An arginine on a loop beside two short strands is the most distinctive residue of this site on an ArsR family transcriptional regulator from an Actinomycetes bacterium. The rest of the site is largely helical, mixing further arginines with exposed isoleucines and valines.

Target sequence: MIPVLTTTGHVLVAIALCPDSRVRDIATSIGVTERTVIISISQLVDAGVISVEKSGRRNLYKVNHEHQVHVGPASLKICDLVQLVAHSSIGGTNDDGYE

Starting design, an 89-residue minibinder: SYQYYPFKVIRPNGKIFYIDVGIKPGSKIVHIEVESDDPDELEKEGMDPAFYFKKEEFENAKTAEEIKAVAKKLLEEALDEEIAEVEVQ

Structure prediction before any mutation:
């Protein structure tokens, strides 16, 4: 299968579905470096799509589900994009514990 | 594109963190990447390999040395520990 989202799109979906995802796990699942994931997170913060709060040594990610993003000429709310992925048998849940 | 400012620190427990401060003109934030010489250290500490700070924290830092000094201070606050920069050689 061909991946059709940008790396940043994949990172957004991963965070939205599992807000406590670690950068290492996201990087592994997408097949990119941790730095690439960190850059994607920084871009999402700059765009106002997510926010990052610190709790001591941890990052707490919050997705603005009402924010809109571009898919070609269209705009979608992030919540609708996430629901679309969650309804598919491919990527809606974190399955890594059940194989 | 991102400019990176690398340096090393030694923690009170003797472990080494490799730090890379990532700055992009026009971005609202600066990210600080952390890698340990012990690959399990970040997991045991409950740490992500990056911290994100407002660009305003770096507004008075003009040189690489000043940028590293700000990053070191921000990391000390986030880690609640003192760390010491280790120079090359």
């Amino acid at each position: 299968m061909i991946p059709v989202l940008t790396t940043t799109g994949h990172v957004l979906v991963a965070i939205a579905l599992c807000p406590d995802s670690r950068v290492r796990d996201i990087a592994t699942s997408i097949g990119v470096t941790e730095r690439t994931v960190i850059i994607s997170i920084s871009q999402l913060v700059d765009a106002g799509v997510i926010s990052v709060e610190k709790s001591g040594r941890r990052n707490l990610y919050k997705v603005n589900h009402e924010h809109q993003v571009h898919v070609g000429p269209a705009s979608l709310k992030i919540c609708d994009l996430v629901q679309l992925v969650a309804h598919s048998s491919i990527g809606g849940t974190n399955d890594d514990g059940y194989e | 594109s991102y400019q990176y400012y690398p340096f090393k620190v030694i923690r009170p427990n003797g472990k080494i963190f490799y730090i890379d401060v990532g700055i992009k003109p026009g971005s609202k934030i600066v990210h600080i990447e952390v890698e340990s010489d012990d690959p399990d250290e970040l997991e045991k500490e409950g740490m992500d390999p990056a911290f994100y700070f407002k660009k305003e924290e770096f507004e008075n830092a003009k040189t690489a040395e000043e940028i590293k000094a700000v990053a070191k201070k921000l990391l000390e606050e986030a880690l609640d520990e003192e760390i010491a920069e280790v120079e090359v050689q």

That arginine, target R57, begins in salt bridges with binder E45 and E81. The binder's strands lie across the target helix that carries R35, I38 and S42. All structures and changes in binding described here are computed predictions, with no measurement to confirm them. Each round makes substitutions in the current lead, the best binder so far, and is compared with it.

## Round 1: E33Q

E33Q is predicted to improve binding. On the binder's third strand, E33 lies against target R35 and I38 and forms a salt bridge with R35. Glutamine keeps the packing and hydrogen-bonds to the arginine instead, while binder D48 gains a backbone hydrogen bond with target R57. Binder D20 already pairs with R35, so a neutral partner may suffice here. E33Q is carried forward.

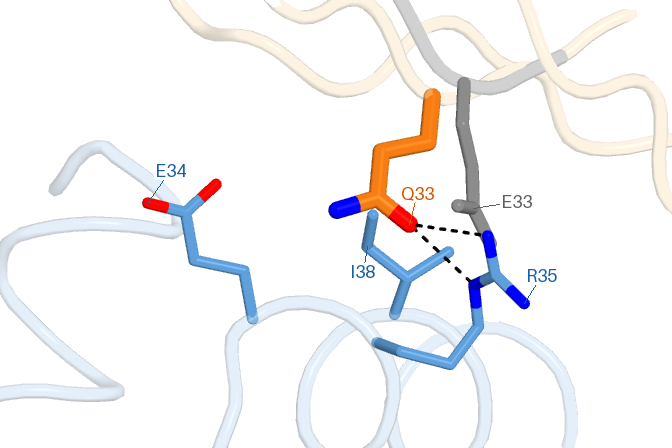
E33Q beside target E34, R35 and I38, with the old side chain in gray, the new one in orange and target residues in blue. Each close-up shows one of several predicted models, with close polar atoms joined by dashes; a bond that most other predictions lack is treated as absent in the text.

## Round 2: A84K

With A84K, predicted affinity is essentially unchanged. Neither alanine nor lysine at this binder loop position makes lasting contact with the target, which probably explains the indifference. The substitution is not kept.

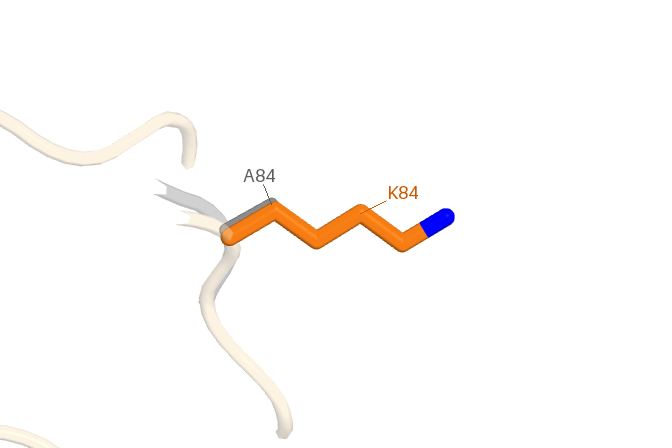
A84K, with no target residue near enough to be drawn.

## Round 3: H31W

H31W is predicted to be harmless but brings no gain, and is not adopted. On the third strand, binder H31 rests against target I38 and I39 and hydrogen-bonds to S42. Tryptophan gives up that bond, keeps both isoleucines and reaches target R35. Its broader ring may make up for the lost polar contact.

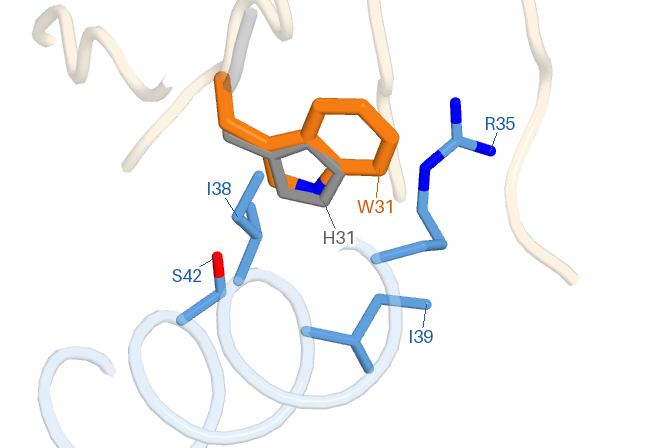
H31W with target R35, I38, I39 and S42.

## Round 4: D20S, K28A, F53Y

Together, D20S, K28A and F53Y come out level with the current lead in the prediction and are not kept. Serine on the second strand replaces the salt bridge to target R35 with a hydrogen bond. Binder residue 28 bonds to target D46 through its backbone, which alanine does equally well, and tyrosine meets target K54 as phenylalanine did. Each contact survives in some form.

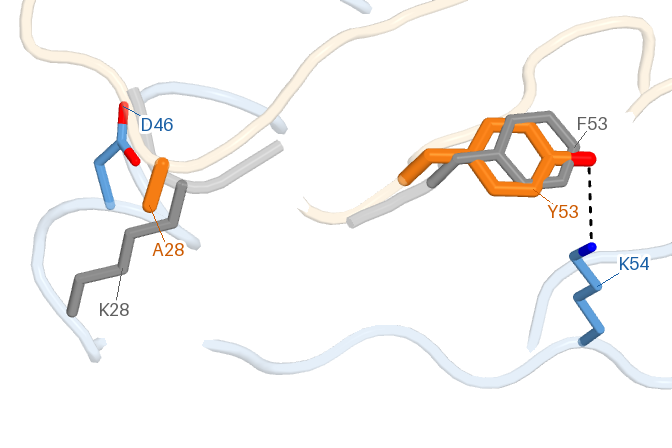
K28A and F53Y with target D46 and K54.

## Round 5: Y4Q

Y4Q underperforms in silico, so the tyrosine stays. Both side chains lie against target R35 from the binder's first strand, but an aromatic ring offers arginine a broad face that glutamine lacks. Binder Q33 also loses its hydrogen bond to R35, and binder Y52 its contact with target Y61. The ring may help steady the surrounding interface.

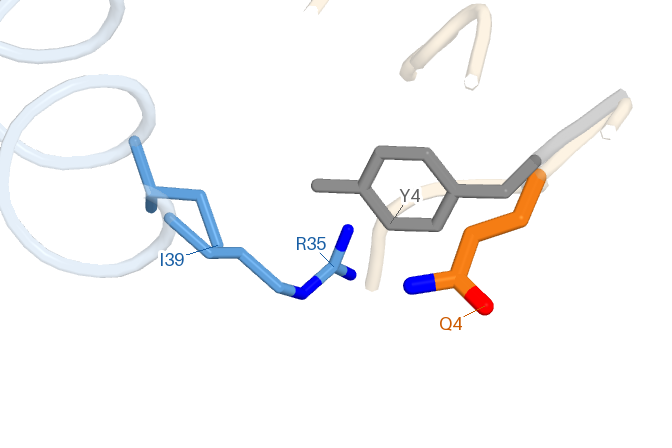
Y4Q with target R35 and I39.

## Round 6: Y2L, I29Y, D48W

The combination of Y2L, I29Y and D48W is predicted to impair binding severely and is discarded. No reliable bound arrangement emerges, so the new contacts are unknown. In the current lead, binder Y2 covers target I39, binder I29 covers target S42 and V45, and binder D48 hydrogen-bonds to target V23, R57 and N59. Tryptophan could plausibly disrupt that polar loop junction, but its effect cannot be separated from the others.

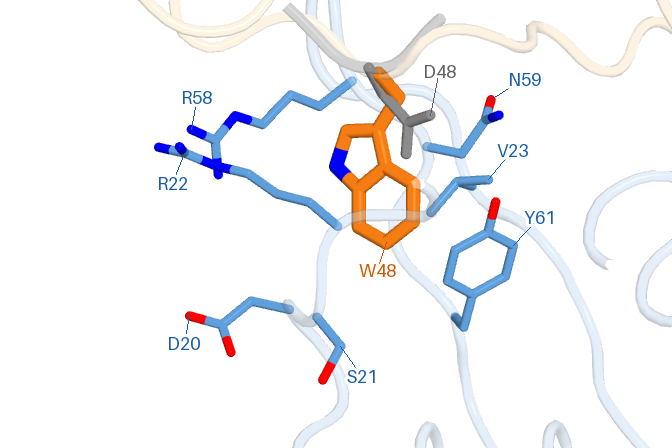
D48W with nearby target residues including R22, V23, N59 and Y61.

## Round 7: H31V

Predicted affinity is much lower with H31V, which is rejected. Valine only grazes target I38 and S42, losing histidine's packing and hydrogen bond, and binder D48, A50 and Y52 also lose contacts. Since tryptophan is tolerated without the S42 bond, the likelier problem is that valine is too short to reach the target helix.

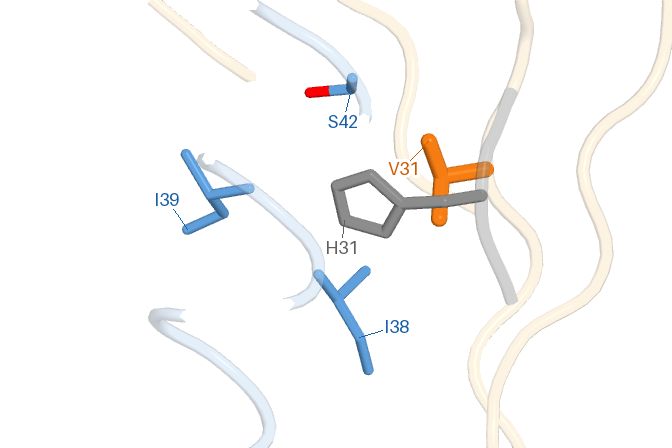
H31V with target I38, I39 and S42.

## Round 8: G46S, D48S, A50E

G46S, D48S and A50E together come out far behind in the prediction and are dropped. Binder G46's backbone hydrogen bond to target R58 disappears, and serine at 48 loses aspartate's contacts with target R22 and V23. Glutamate at 50 adds hydrogen bonds to target N59 and Y61, without rescuing the design. The binder loop may depend on glycine's flexibility or aspartate's bonding, though neither is tested alone.

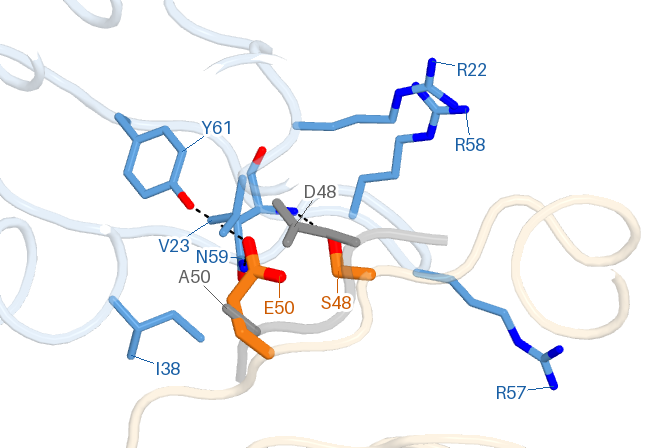
D48S and A50E with target residues including R22, V23, N59 and Y61.

## Round 9: A50Y

A50Y is predicted to be harmful and is not retained. On the fourth strand, binder A50 touches target V23 and I38 and makes a backbone hydrogen bond to N59. Tyrosine preserves these and adds packing and a hydrogen bond with target E34. The contacts do not explain the decline, although a bulky ring may fit poorly here.

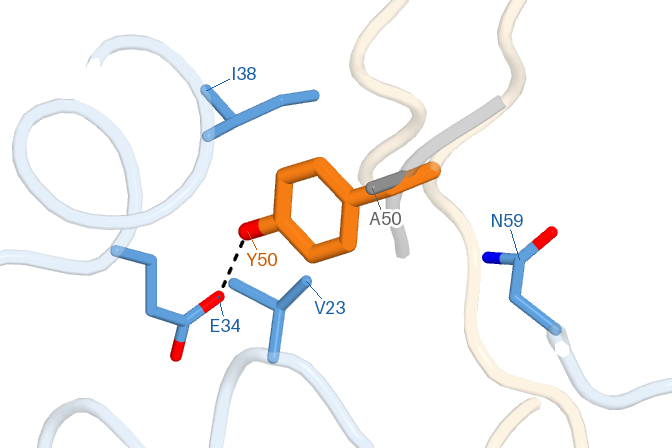
A50Y with target V23, E34, I38 and N59.

## Round 10: E45I, Y52H, L79E

The variant carrying E45I, Y52H and L79E underperforms badly in silico and is set aside. Isoleucine removes a salt bridge from the first binder helix to target R57, while glutamate on the second helix creates one. Histidine at 52 keeps tyrosine's contacts with target I41 and V52 and finds new hydrogen bonds, but loses N59 and Y61. Reduced coverage of this patch may contribute, as may binder G46 and M47 losing hold of the target loop.

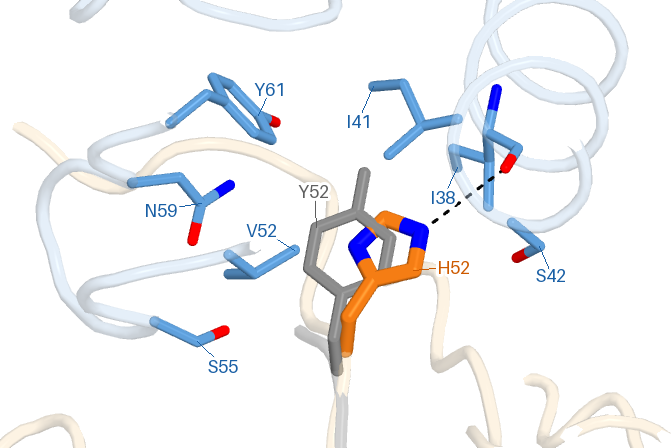
Y52H with target residues including I41, S42, V52, N59 and Y61.

## Round 11: Y2R, I29M, E81R

Y2R, I29M and E81R are jointly predicted to impair binding greatly, and none is kept. Arginine at 2 barely reaches target I39, where tyrosine lay, and methionine retains target V45 but not S42. Reversing the charge at binder 81 removes its salt bridge with target R57. Added positive charge probably suits this arginine-rich site poorly, though lost packing could matter as much.

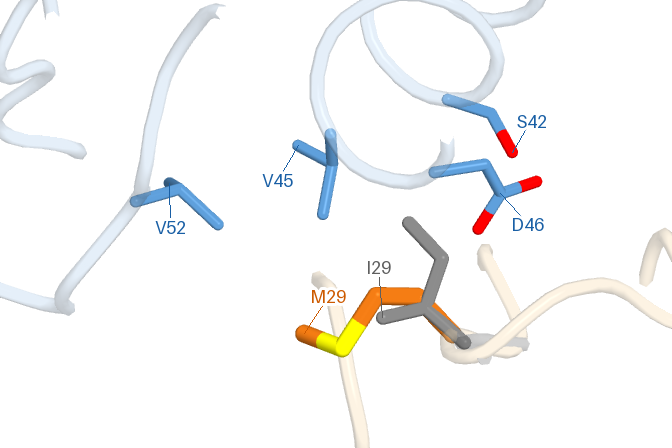
I29M with target S42, V45, D46 and V52.

## Round 12: Y2T, Y4K, D20L

With Y2T, Y4K and D20L, predicted affinity is far lower, and the current lead stands. Threonine no longer reaches target I39. Target R35 loses its salt bridge with binder D20 and faces a positively charged lysine where a ring used to be. Repulsion and lost packing are both plausible causes, consistent with the earlier cost of replacing Y4 alone.

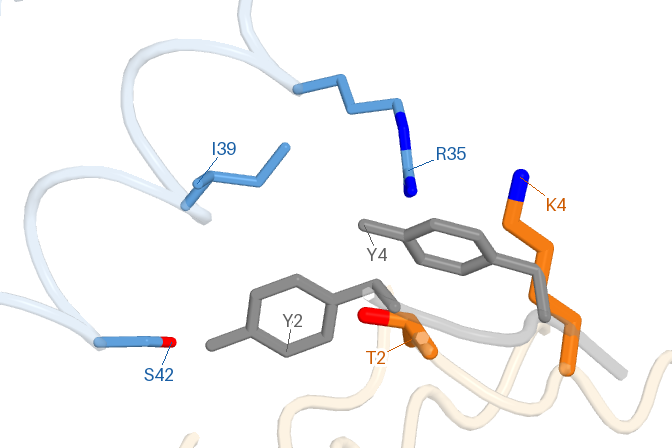
Y4K and Y2T with target R35, I39 and S42.

## Round 13: I29V

I29V makes no appreciable difference to predicted binding and is not adopted. The shorter side chain on the third strand keeps target V45 but loses S42. Contact with target K54 meanwhile passes from binder F53 to F51. A slightly smaller branched hydrophobe appears adequate here.

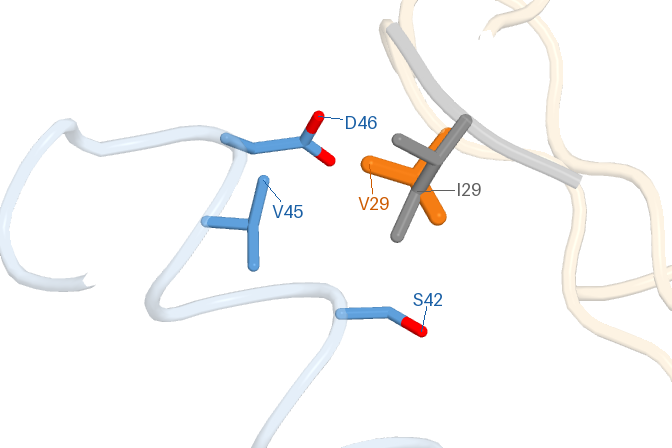
I29V with target S42, V45 and D46.

## Round 14: E43R, G46A, Y52A

E43R, G46A and Y52A leave the design well behind in the prediction, by a large margin, and are discarded. Arginine on the first binder helix breaks the salt bridge to target R22, and alanine at 46 loses the backbone bond to target R58. Alanine at 52 still touches target V52 but uncovers I41 and Y61. Any of these losses could be responsible.

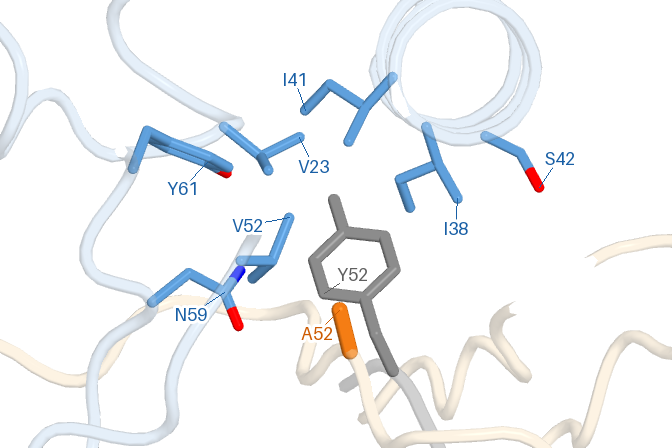
Y52A with target residues including I41, V52, N59 and Y61.

## Round 15: V34I, Y52W, A78V

The design with V34I, Y52W and A78V outperforms the current lead in silico, and all three are carried forward. Tryptophan on the fourth strand trades target V52 and Y61 for I38, retains I41 and N59, and hydrogen-bonds to S42 and, through its backbone, to K54. Binder H31 loses its own S42 bond.

On the second helix, valine at 78 rests against target K54, whereas alanine only brushed G56. Binder F51 gains target K54, R57 and R58, while residue 34 remains out of contact. The indole's broad surface and hydrogen-bond donor seem well suited to this patch, but no substitution can be credited alone.

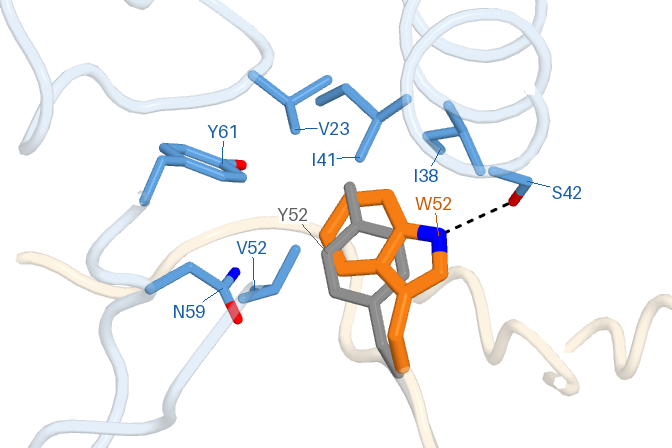
Y52W with target residues including I38, I41, S42 and N59.

## Round 16: I29V, Q33E, M47V

As a group, I29V, Q33E and M47V are predicted to be harmless without helping, and are not kept. Valine at 29 holds target S42 but loses V45, and valine at 47 lies against target R57 as methionine did. Glutamate restores the salt bridge to target R35. Glutamine's earlier advantage is not apparent here, perhaps because the accompanying changes mask it.

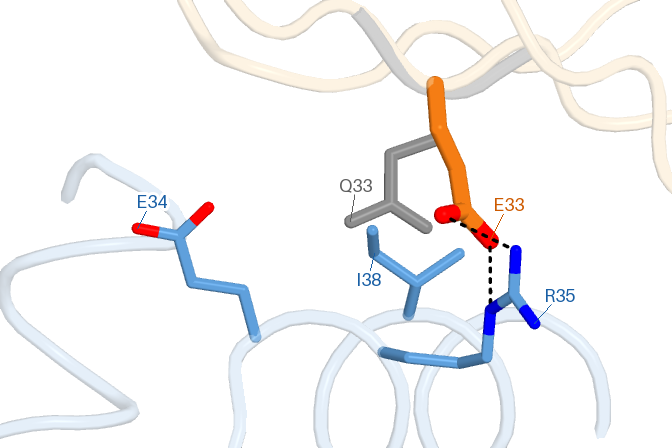
Q33E with target E34, R35 and I38.

## Round 17: E45D, M47I, E81D

Predicted affinity stays about the same with E45D, M47I and E81D, so the current lead remains. Isoleucine preserves methionine's contact with target R57. The shorter acids lose their salt bridges to that arginine, with D45 making a backbone hydrogen bond instead. Those bridges appear dispensable, at least while negative charge and packing remain nearby.

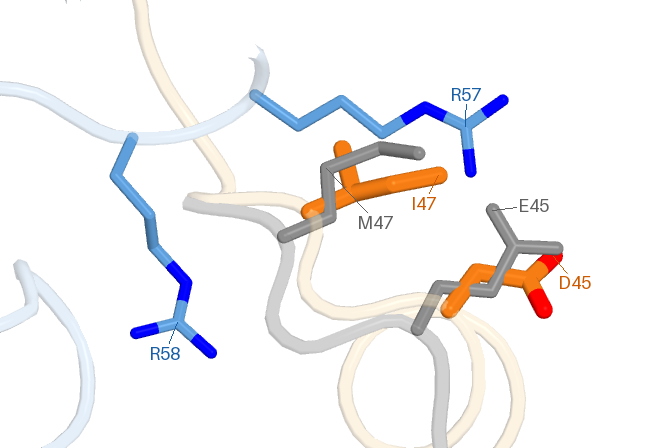
M47I and E45D with target R57 and R58.

## Round 18: I29V, P49S, A50G

I29V, P49S and A50G come out behind in the prediction and are dropped. Valine keeps target S42 and V45. Serine exchanges proline's contact with target V23 for a hydrogen bond to E34, and glycine keeps the backbone bond to target N59 but loses I38. Because I29V was tolerated earlier, lost packing or greater flexibility at binder 49 and 50 is the likelier cause.

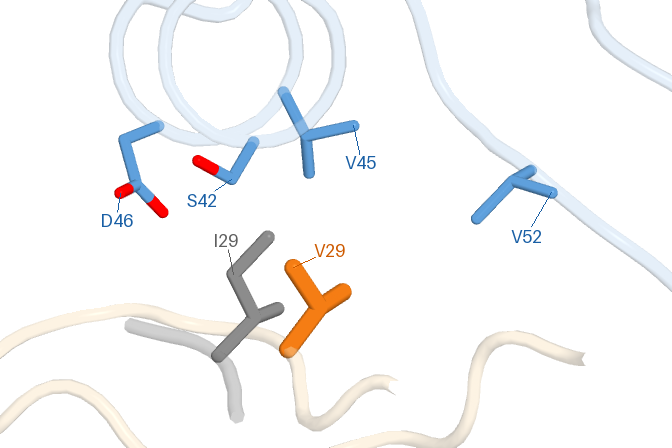
I29V with target S42, V45, D46 and V52.

## Round 19: E59A

E59A is neutral in silico and is not retained. This binder loop position has no persistent contact with the target before or after, so removing its charge presumably leaves the interface undisturbed.

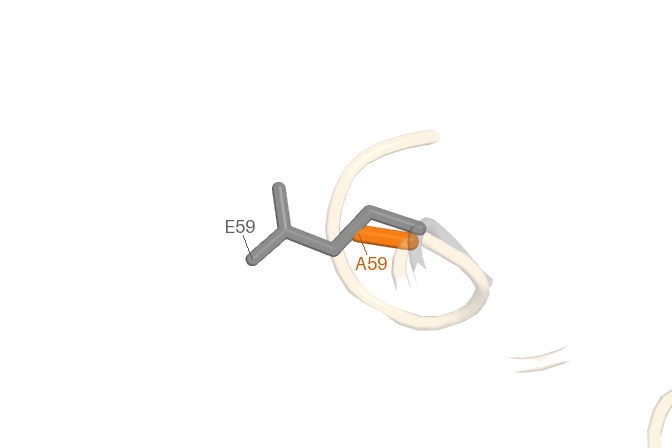
E59A, with no target residue within drawing distance.

## The resulting design

The best design comes from round 15 and carries E33Q, V34I, Y52W and A78V. Its predicted binding is far better than that of the starting design, and its interface is modelled with confidence.

Final sequence: SYQYYPFKVIRPNGKIFYIDVGIKPGSKIVHIQIESDDPDELEKEGMDPAFWFKKEEFENAKTAEEIKAVAKKLLEEVLDEEIAEVEVQ

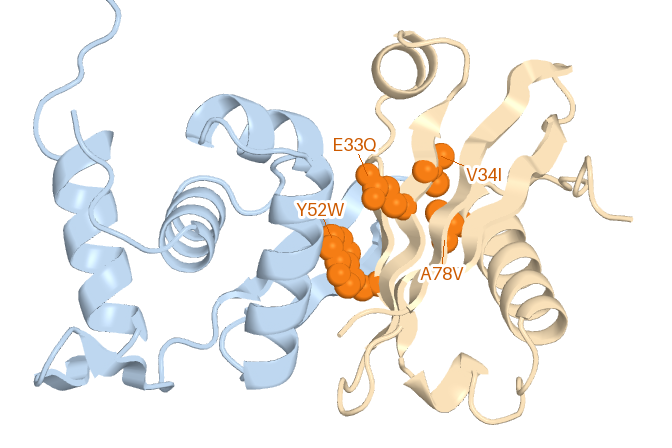
The whole final complex, with the target in pale blue, the binder in pale orange and the side chains that differ from the start as orange spheres.

## What the target wants

The predictions favor aromatic side chains along the target helix: tyrosine at binder 4 against R35, histidine or tryptophan at 31 over I38, and tryptophan at 52 between I38, I41 and S42, although that last gain is shared with other substitutions. Target R35 is well served by glutamine at binder 33 and a polar partner at 20. Isoleucine or valine suits binder 29.

Along the target loop and strands, the predictions favor retaining binder G46, D48 and P49, a small alanine at 50, and nonpolar side chains at 47 and 78 against target R57 and K54. Acidic residues at binder 43, 45 and 81 complement the target's arginines, though the salt bridges to R57 appear negotiable.

The changes to avoid are shrinking the rings at binder 4 and 31 and placing a bulky ring at 50. On evidence from combined substitutions only, the predictions also disfavor replacing Y2, shrinking residue 52 and adding positive charge near the target's arginines.